The target was an antibiotic biosynthesis monooxygenase from Acetobacteraceae, or possibly one domain of it. The site lay along a helical stretch and the loop that follows it, with neighbouring strands at its edge. The binder was an 83-residue minibinder. Every structure and every effect on binding described here was predicted by computation, and none was measured.

Target sequence: MFTIVRKFRLTRGAAEEVARRVQEGFVPLLRELPGFRGYYLFDGGPDVLVSIRIFDTADEALASNETAANWIRDNILEFVKGMPEVMAGDVLVTASSLP

Starting binder sequence: MEKILKLKSGDLTLIIKITEGEEGKSIVELEVFDSNGKSLSKEVWAYNKETGNFTVEEFKDYLREHYSDLTEEQLEEVEELFN

Here is the predicted structure of the unmutated complex.
């Protein structure tokens, strides 16, 4: 499994609207991608959101970047400040207690 | 209006596209391909030279950090793309 993490700094007060758009518009697109395993968007502090995308393989995860970039451009870029920080790598440990 | 620059960094091909909009607003896209033409990465940023959302120098620094094979001559071509 492979993970891509992006940290977004947003314009003041935009986090709720960005999260709503992600839930309604981006998540359905991710569900259609090959190897998609999971997605988290969490509150990283004042006007900061952090996204986590998880895929079966590095190739599938990296291929998702085109979908993400195009969706961000078309849907939320007006709220994004500066250049998001990006981290990506192989998943070395997994665990879950949720159903 | 779109401006496109193609650069080589080792075995990688970088395509930088700037799409200009109203009031000095631009969309900057970077897509990176391997030697077989497979897309390895795509990033998008909002640029506005009047409000300074980020600067051309910050973008050049990003490229230096992530694609260290780029020369200062190639980075000057990048700067020219924003003019």
């Amino acid at each position: 499994m492979f993970t891509i993490v992006r940290k977004f700094r947003l314009t003041r007060g935009a986090a709720e609207e960005v999260a709503r758009r992600v839930q309604e518009g981006f998540v359905p697109l991710l569900r259609e991608l090959p190897g998609f395993r999971g997605y988290y968007l969490f509150d990283g502090g004042p006007d900061v959101l952090v996204s986590i995308r998880i895929f079966d393989t590095a190739d599938e995860a990296l291929a998702s970047n085109e979908t993400a970039a195009n969706w961000i451009r078309d849907n939320i870029l007006e709220f994004v400040k500066g250049m998001p920080e990006v981290m990506a790598g192989d998943v070395l440990v997994t665990a879950s207690s949720l159903p | 209006m779109e401006k496109i620059l193609k650069l080589k960094s080792g075995d990688l091909t970088l395509i930088i596209k700037i799409t200009e909009g109203e009031e000095g607003k631009s969309i900057v896209e970077l897509e990176v391909f391997d030697s077989n033409g497979k897309s390895l990465s795509k990033e998008v940023w909002a640029y506005n030279k009047e409000t300074g959302n980020f600067t051309v120098e910050e973008f050049k620094d990003y490229l230096r950090e992530h694609y260290s094979d780029l020369t200062e001559e190639q980075l000057e071509e990048v700067e020219e793309l924003f003019n």

In the starting model, the binder's third and fourth strands lay against the target's helical face. Binder Ile27, Val44 and Ala46 between them covered target Ala69, Ile72, Arg73 and Leu77, while binder Trp45, Phe54, Phe59 and Tyr62 gathered around target Met83. Salt bridges joined binder Glu29, Lys38 and Glu43 to target Arg73, Asp59 and Arg6, respectively. This design was the current lead at the outset, and each mutant was made from the lead of the moment and compared with it.

With S41Y+N53Y+F59Y+Y62L, predicted affinity fell sharply. The mutant could not be placed reliably on the target, so its new contacts were unknown. Binder Ser41 had only grazed target Asn65, but Asn53 had hydrogen-bonded to the backbone of target Gly82, and Phe59 and Tyr62 had both rested on target Met83. Disturbing so much around one loop may have been the problem, and the starting design was kept.

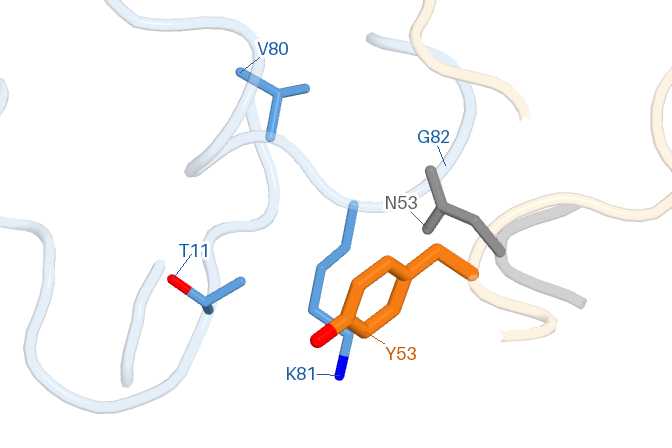
N53Y beside target Val80, Lys81 and Gly82, with the old side chain in gray, the new one in orange and target residues in blue. Each close-up shows one of several predicted models, with close polar atoms joined by dashes; the text counts only contacts that most of the models share.

A46T+E58D left predicted binding essentially unchanged. On the fourth strand, binder Thr46 kept alanine's contact with target Leu77 and added a hydrogen bond to the backbone of target Val80. In the first helix, the shorter Asp58 gave up a faint contact with target Met83. Other contacts were traded, including the loss of those from binder Ile27 and Val44 to target Arg73, so gains and losses may have cancelled. Neither mutation was adopted.

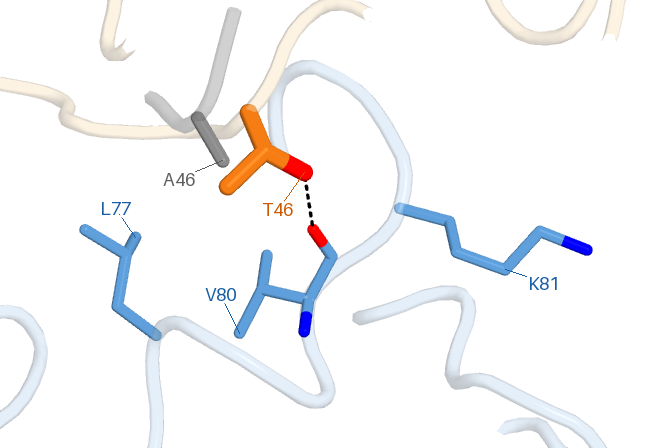
A46T near target Leu77, Val80 and Lys81.

E31D+E43D was predicted to be tolerated, with no net gain. Shortening binder Glu31, on the third strand, drew its negative charge away from target Glu66, and Asp43 preserved the salt bridge to target Arg6. Relieving that apparent repulsion brought no evident benefit, and the current lead stayed.

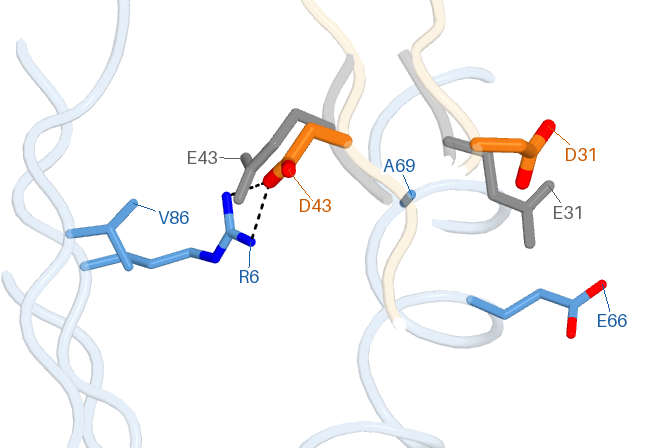
E43D and E31D with target Arg6, Glu66, Ala69 and Val86.

L40V+E58R was expected to reduce affinity greatly, and it yielded no trustworthy complex. Binder Leu40 had merely brushed target Leu62 and Asn65, as Glu58 had brushed target Met83. Such light contacts did not explain the result, although reversing a charge in the binder's helix could have had indirect effects.

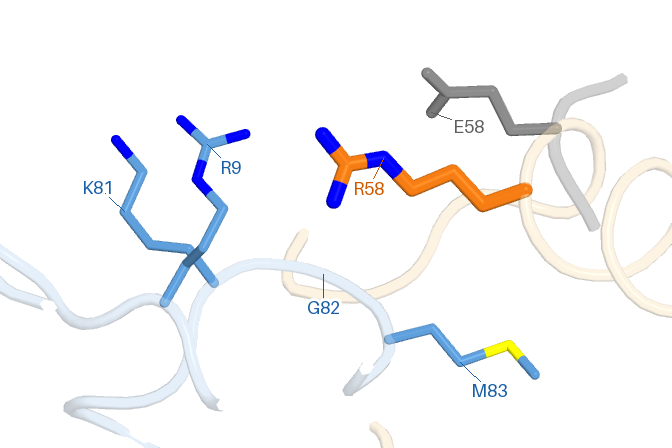
E58R with target Arg9, Lys81, Gly82 and Met83.

L40R+V44Y outperformed the starting design in silico, and the binder shifted on the target. Val44 had sat against target Ala69, Ile72 and Arg73, whereas the larger Tyr44 lay over target Asn65 and Glu66, where a flat ring with a polar tip could plausibly cover a partly polar surface. Binder Arg40 made no lasting contact.

In the new pose, binder Lys25 and Ala46 reached target Arg73, and Ile27 exchanged target Leu77 for Ala69. Binder Glu29 lost its salt bridge, and Glu31 left the vicinity of target Glu66. The contacts pointed toward the tyrosine, but it was not tested alone. Both mutations were carried into the current lead.

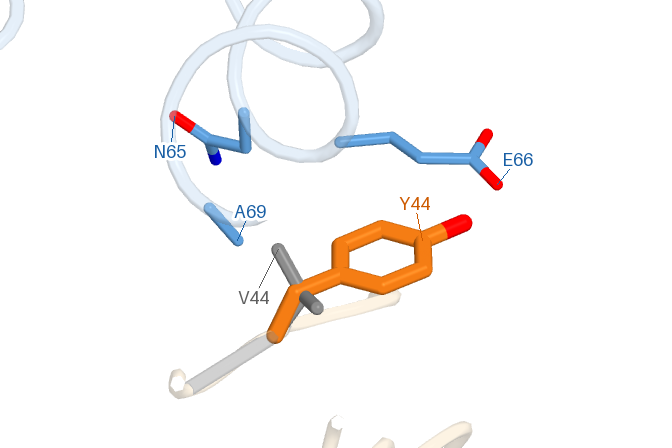
V44Y with target Asn65, Glu66 and Ala69, the earlier binder superimposed on the mutant's pose.

Predicted binding was much weaker for K25P+Y44H, although the mutant added contacts. Binder Pro25 touched target Leu77 as well as Arg73, and His44 touched target Ala69 as well as Asn65 and Glu66. Binder Lys42 and Glu43 also gained hydrogen bonds to target Asn65, while Asn48 lost target Leu77. These changes did not account for the drop. Proline may have strained the third strand, or the smaller ring may have covered the helix less well.

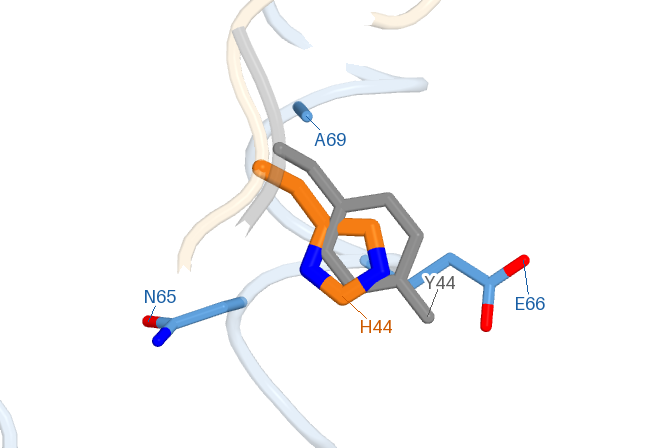
Y44H beside target Asn65, Glu66 and Ala69.

I27H+N53Y was predicted to be severely damaging, leaving no dependable binding pose. Binder Ile27 had supplied a nonpolar surface to target Ala69 and Arg73. In the current lead, the loop residue Asn53 leaned on target Leu77 and shared a backbone-to-backbone hydrogen bond with target Gly82. A polar ring at the first position or a bulky one at the second could have spoiled the fit.

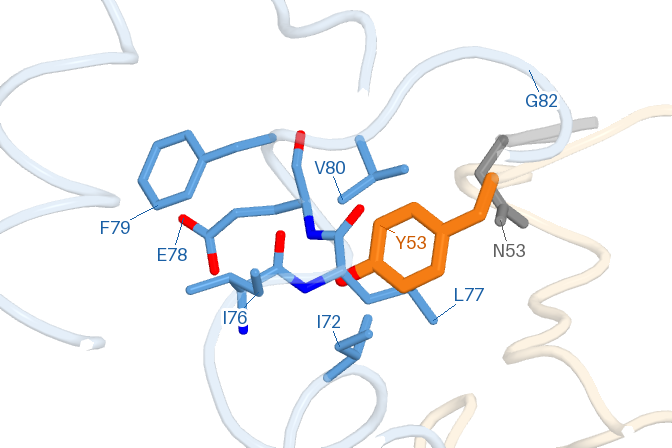
N53Y near target Leu77, Val80 and Gly82, with the mutant superimposed on the earlier design's pose.

K25L+I27A+E58K+Y62F underperformed badly in silico, again without a reliable pose. It altered binder Lys25 and Ile27, which both contacted target Arg73, along with Tyr62 beside target Met83 and the more peripheral Glu58. Alanine would have offered far less packing surface than isoleucine, but the effect could not be assigned to any one mutation.

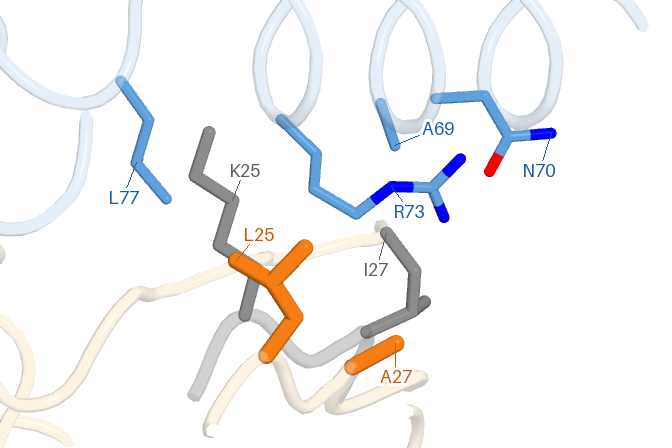
I27A and K25L with target Ala69, Asn70, Arg73 and Leu77.

Predicted affinity dropped steeply with I27D+F59W. Binder Asp27 formed a salt bridge with target Arg73 in place of isoleucine's packing against that residue and Ala69, and Trp59 still touched target Met83. An arginine offers a hydrocarbon stem as well as a charge, and covering the stem may have mattered more than pairing with the tip. The larger ring at binder position 59 could also have crowded its neighbours.

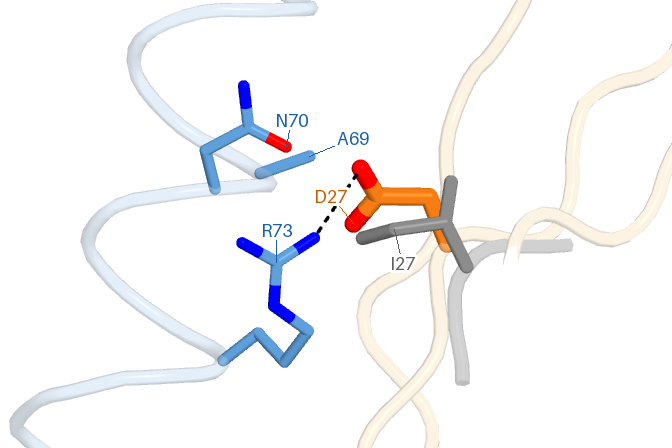
I27D facing target Ala69, Asn70 and Arg73.

I27Y+F59L was also expected to reduce affinity by a wide margin. Binder Tyr27 kept target Ala69 and hydrogen-bonded to target Asn70, but no longer lay against Arg73. Leu59 stayed on target Met83 with a smaller, nonaromatic side chain. Elsewhere, binder Glu58 gained a salt bridge to target Arg9 and Asn48 lost target Leu77. The new polar links apparently did not make up for the altered packing.

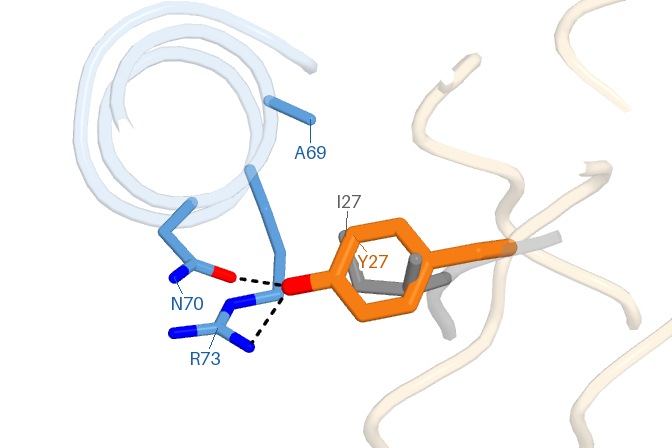
I27Y facing target Ala69, Asn70 and Arg73.

For I27D+A46V, predicted binding was far weaker, and no convincing complex emerged. Binder Ile27 again gave way to a charge, while Ala46, nestled against target Ile72, Arg73 and Leu77, gained a branched side chain. The similarly shaped threonine had been tolerated before the pose shifted, so there was little basis for blaming valine alone.

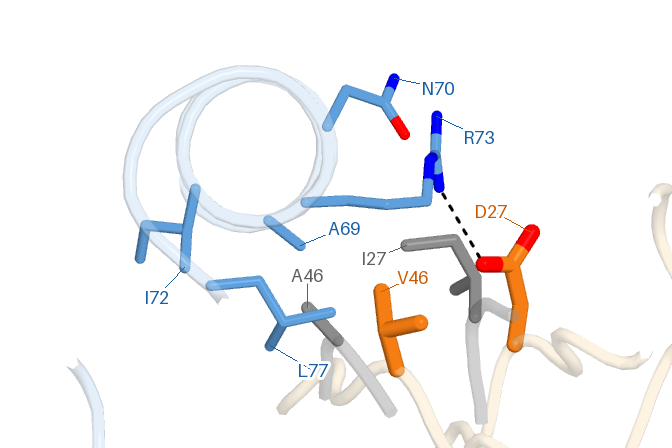
A46V and I27D with target Ala69, Asn70, Ile72, Arg73 and Leu77.

Y44E+Y47F underperformed the current lead in silico. Binder Glu44 still lay over target Asn65 and Glu66 and made a backbone hydrogen bond to target Arg6, while Phe47, like the tyrosine before it, only skimmed target Leu77. Binder Lys42 and Trp45 gained hydrogen bonds, but Ala46 and Asn48 both lost target Leu77. That lost packing, or an acid replacing a broad ring next to target Glu66, may have outweighed the gains.

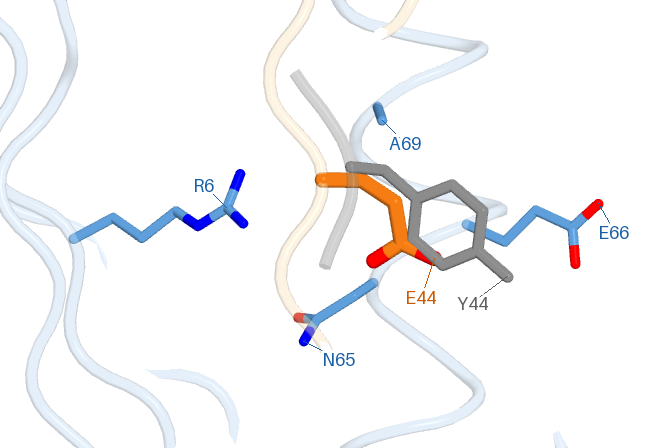
Y44E with target Arg6, Asn65, Glu66 and Ala69.

E29Q+K42R+W45F+A46P was expected to enhance affinity. Binder Pro46 kept alanine's contacts with target Ile72, Arg73 and Leu77 and added Ala69, plausibly because its compact nonpolar ring filled more of that patch. Phe45 touched target Pro84 as well as Met83, and Arg42 made a backbone hydrogen bond to target Asn65, which lysine had only grazed. Binder Tyr44 also reached target Ala69, although Asn48 lost target Leu77. Position 29 had no stable contact before or after. The mutations could not be credited separately, and all four entered the current lead.

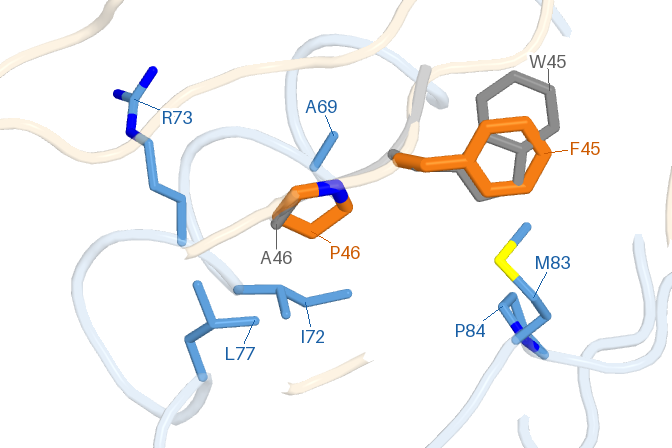
A46P and W45F with target Ala69, Ile72, Arg73, Leu77, Met83 and Pro84.

Predicted affinity fell with E43D+N48L. Binder Asp43 lost glutamate's salt bridge to target Arg6 and only brushed target Asn65 and Val86. Leu48 remained as marginal to target Leu77 as asparagine had been. Aspartate had kept the bridge in the starting pose, so its shorter reach may have mattered only in this arrangement.

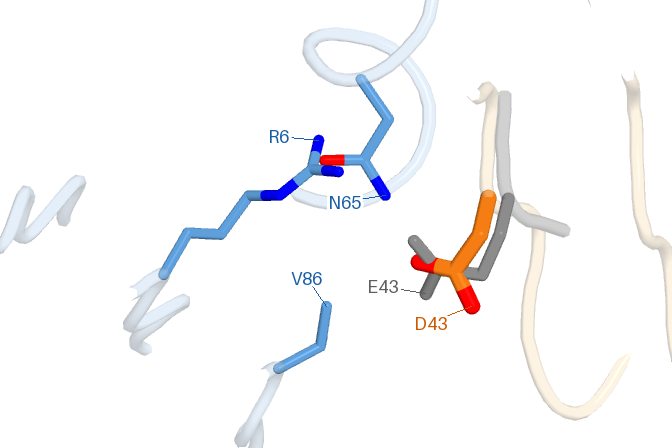
E43D near target Arg6, Asn65 and Val86.

S26D+S39V was predicted to be advantageous. Binder Ser26, on the third strand, had only glanced against target Arg73, and neither Asp26 nor the loop residue Val39 made a sustained contact. The interface offered no explanation, though an effect on the binder's own fold or overall charge was possible. Both mutations joined the current lead.

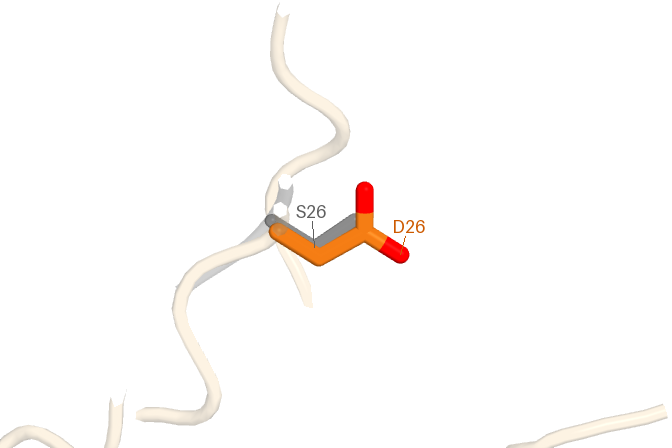
S26D, with no target residue close enough to be drawn.

Y47H+E58L was predicted to be highly damaging, and the mutant found no reliable placement. Binder Tyr47 had been at the fringe of target Leu77, and Glu58 at the fringe of target Gly82 and Met83. Those slight contacts did not explain the loss; either residue may instead have helped support the binder's shape.

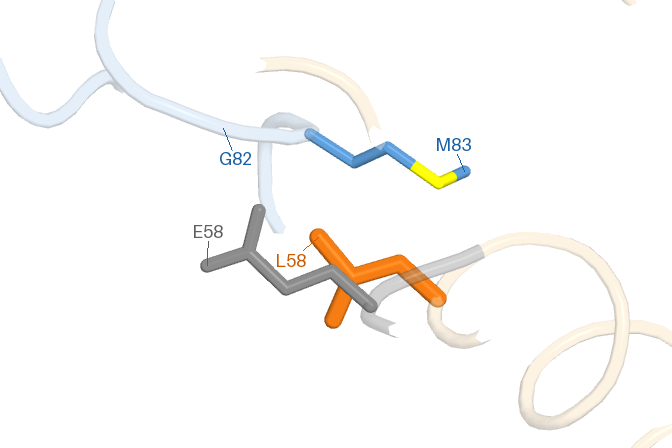
E58L beside target Gly82 and Met83.

I27N+F45Y was expected to reduce affinity substantially. Binder Asn27 hydrogen-bonded to target Asn70 but gave up the packing against Ala69 and Arg73. Tyr45 retained phenylalanine's contacts with target Met83 and Pro84. The visible loss was therefore at position 27, although a cost from placing a hydroxyl near nonpolar residues could not be excluded.

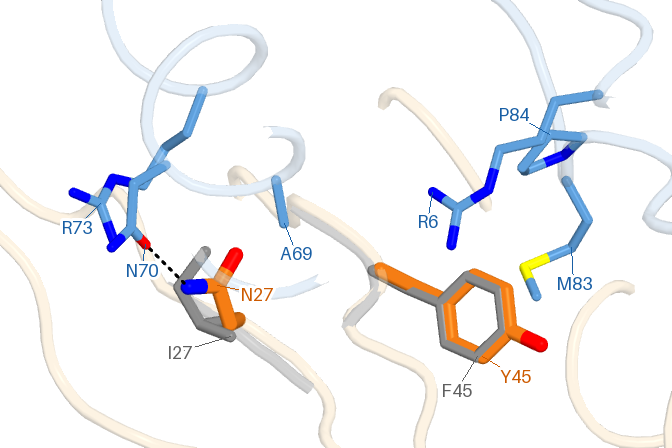
F45Y and I27N with target Ala69, Asn70, Arg73, Met83 and Pro84.

K25E+E43D+F45Y+F54L fell far short of the current lead in silico. Binder Glu25 still rested on target Arg73 but brought a negative charge close to target Asp74. Tyr45 held target Met83 without Pro84, Leu54 lost phenylalanine's contacts with target Gly82 and Met83, and binder Asn53 let go of target Leu77. Position 43 changed little, since glutamate in this lead already made only fleeting contact with target Arg6. Repulsion and a looser hold on the target's loop were both plausible causes.

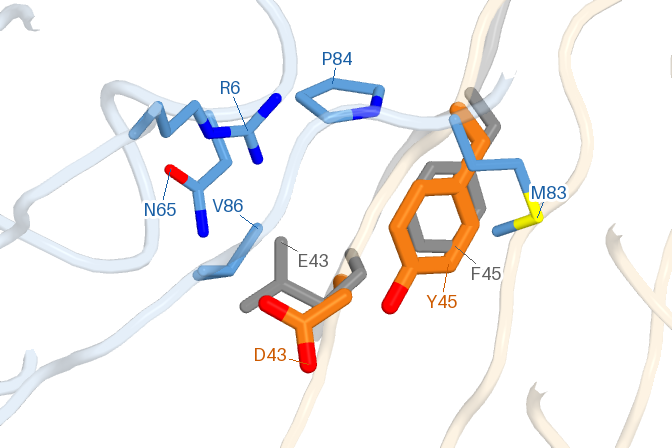
F45Y and E43D with target Arg6, Asn65, Met83, Pro84 and Val86.

With K25R+E43R+F45Q+E58D, predicted binding was much weaker and no pose could be trusted. Binder Gln45 removed the ring that had covered target Met83 and Pro84, while Arg43 and Arg25 put positive groups at positions near target Arg6 and Arg73, respectively. Any of these could have contributed. E58D, at the edge of the interface, had been tolerated in an earlier mutant.

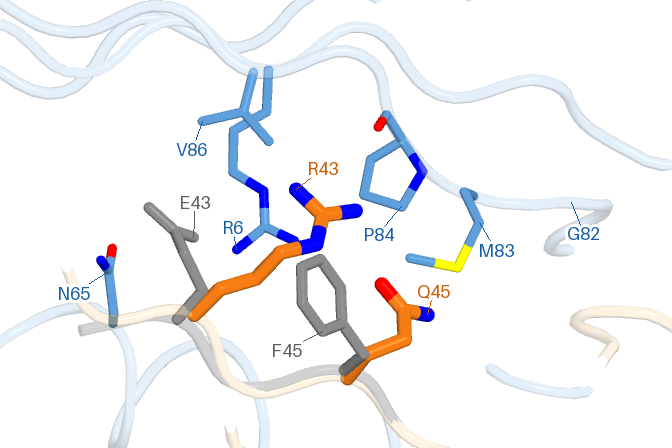
F45Q and E43R with target Arg6, Asn65, Met83 and Pro84, the mutant superimposed on the earlier design's pose.

The best design overall carried S26D+E29Q+S39V+L40R+K42R+V44Y+W45F+A46P. Its predicted binding was far stronger than that of the starting design, and its interface was modelled with confidence.

Final binder sequence: MEKILKLKSGDLTLIIKITEGEEGKDIVQLEVFDSNGKVRSREYFPYNKETGNFTVEEFKDYLREHYSDLTEEQLEEVEELFN

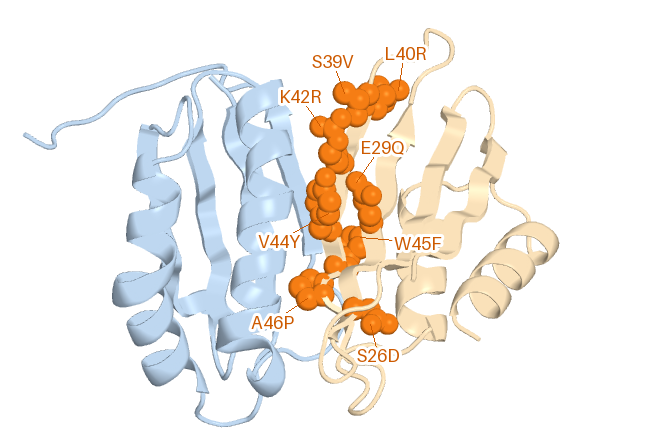
The whole final complex, with the target in pale blue, the binder in pale orange and the side chains that differ from the start as orange spheres.

The predictions favored a binder that covered two neighbouring parts of the target, largely through close packing. On the helical face, they favored a compact nonpolar residue, proline, at binder position 46 against target Ala69, Ile72, Arg73 and Leu77, and a broad aromatic one, tyrosine, at position 44 over target Asn65, Glu66 and Ala69. Binder Ile27 and Lys25 lay along target Arg73, and Arg42 made a backbone hydrogen bond to target Asn65. At the target's loop, the predictions favored aromatic side chains around Met83, supplied by binder Phe45, Phe54, Phe59 and Tyr62, with the small Asn53 bonding through its backbone to target Gly82.

Every mutant that replaced binder Ile27, whether with a smaller, polar, charged or aromatic residue, was predicted to bind much more weakly, as was every mutant that altered Asn53, Phe54, Phe59 or Tyr62. These changes always came with others, so the evidence for each position was indirect. The predictions also argued for caution with an acid near target Glu66 or Asp74, and with removing the acid at binder position 58. Above all, they disfavored giving up nonpolar packing for a new hydrogen bond or salt bridge.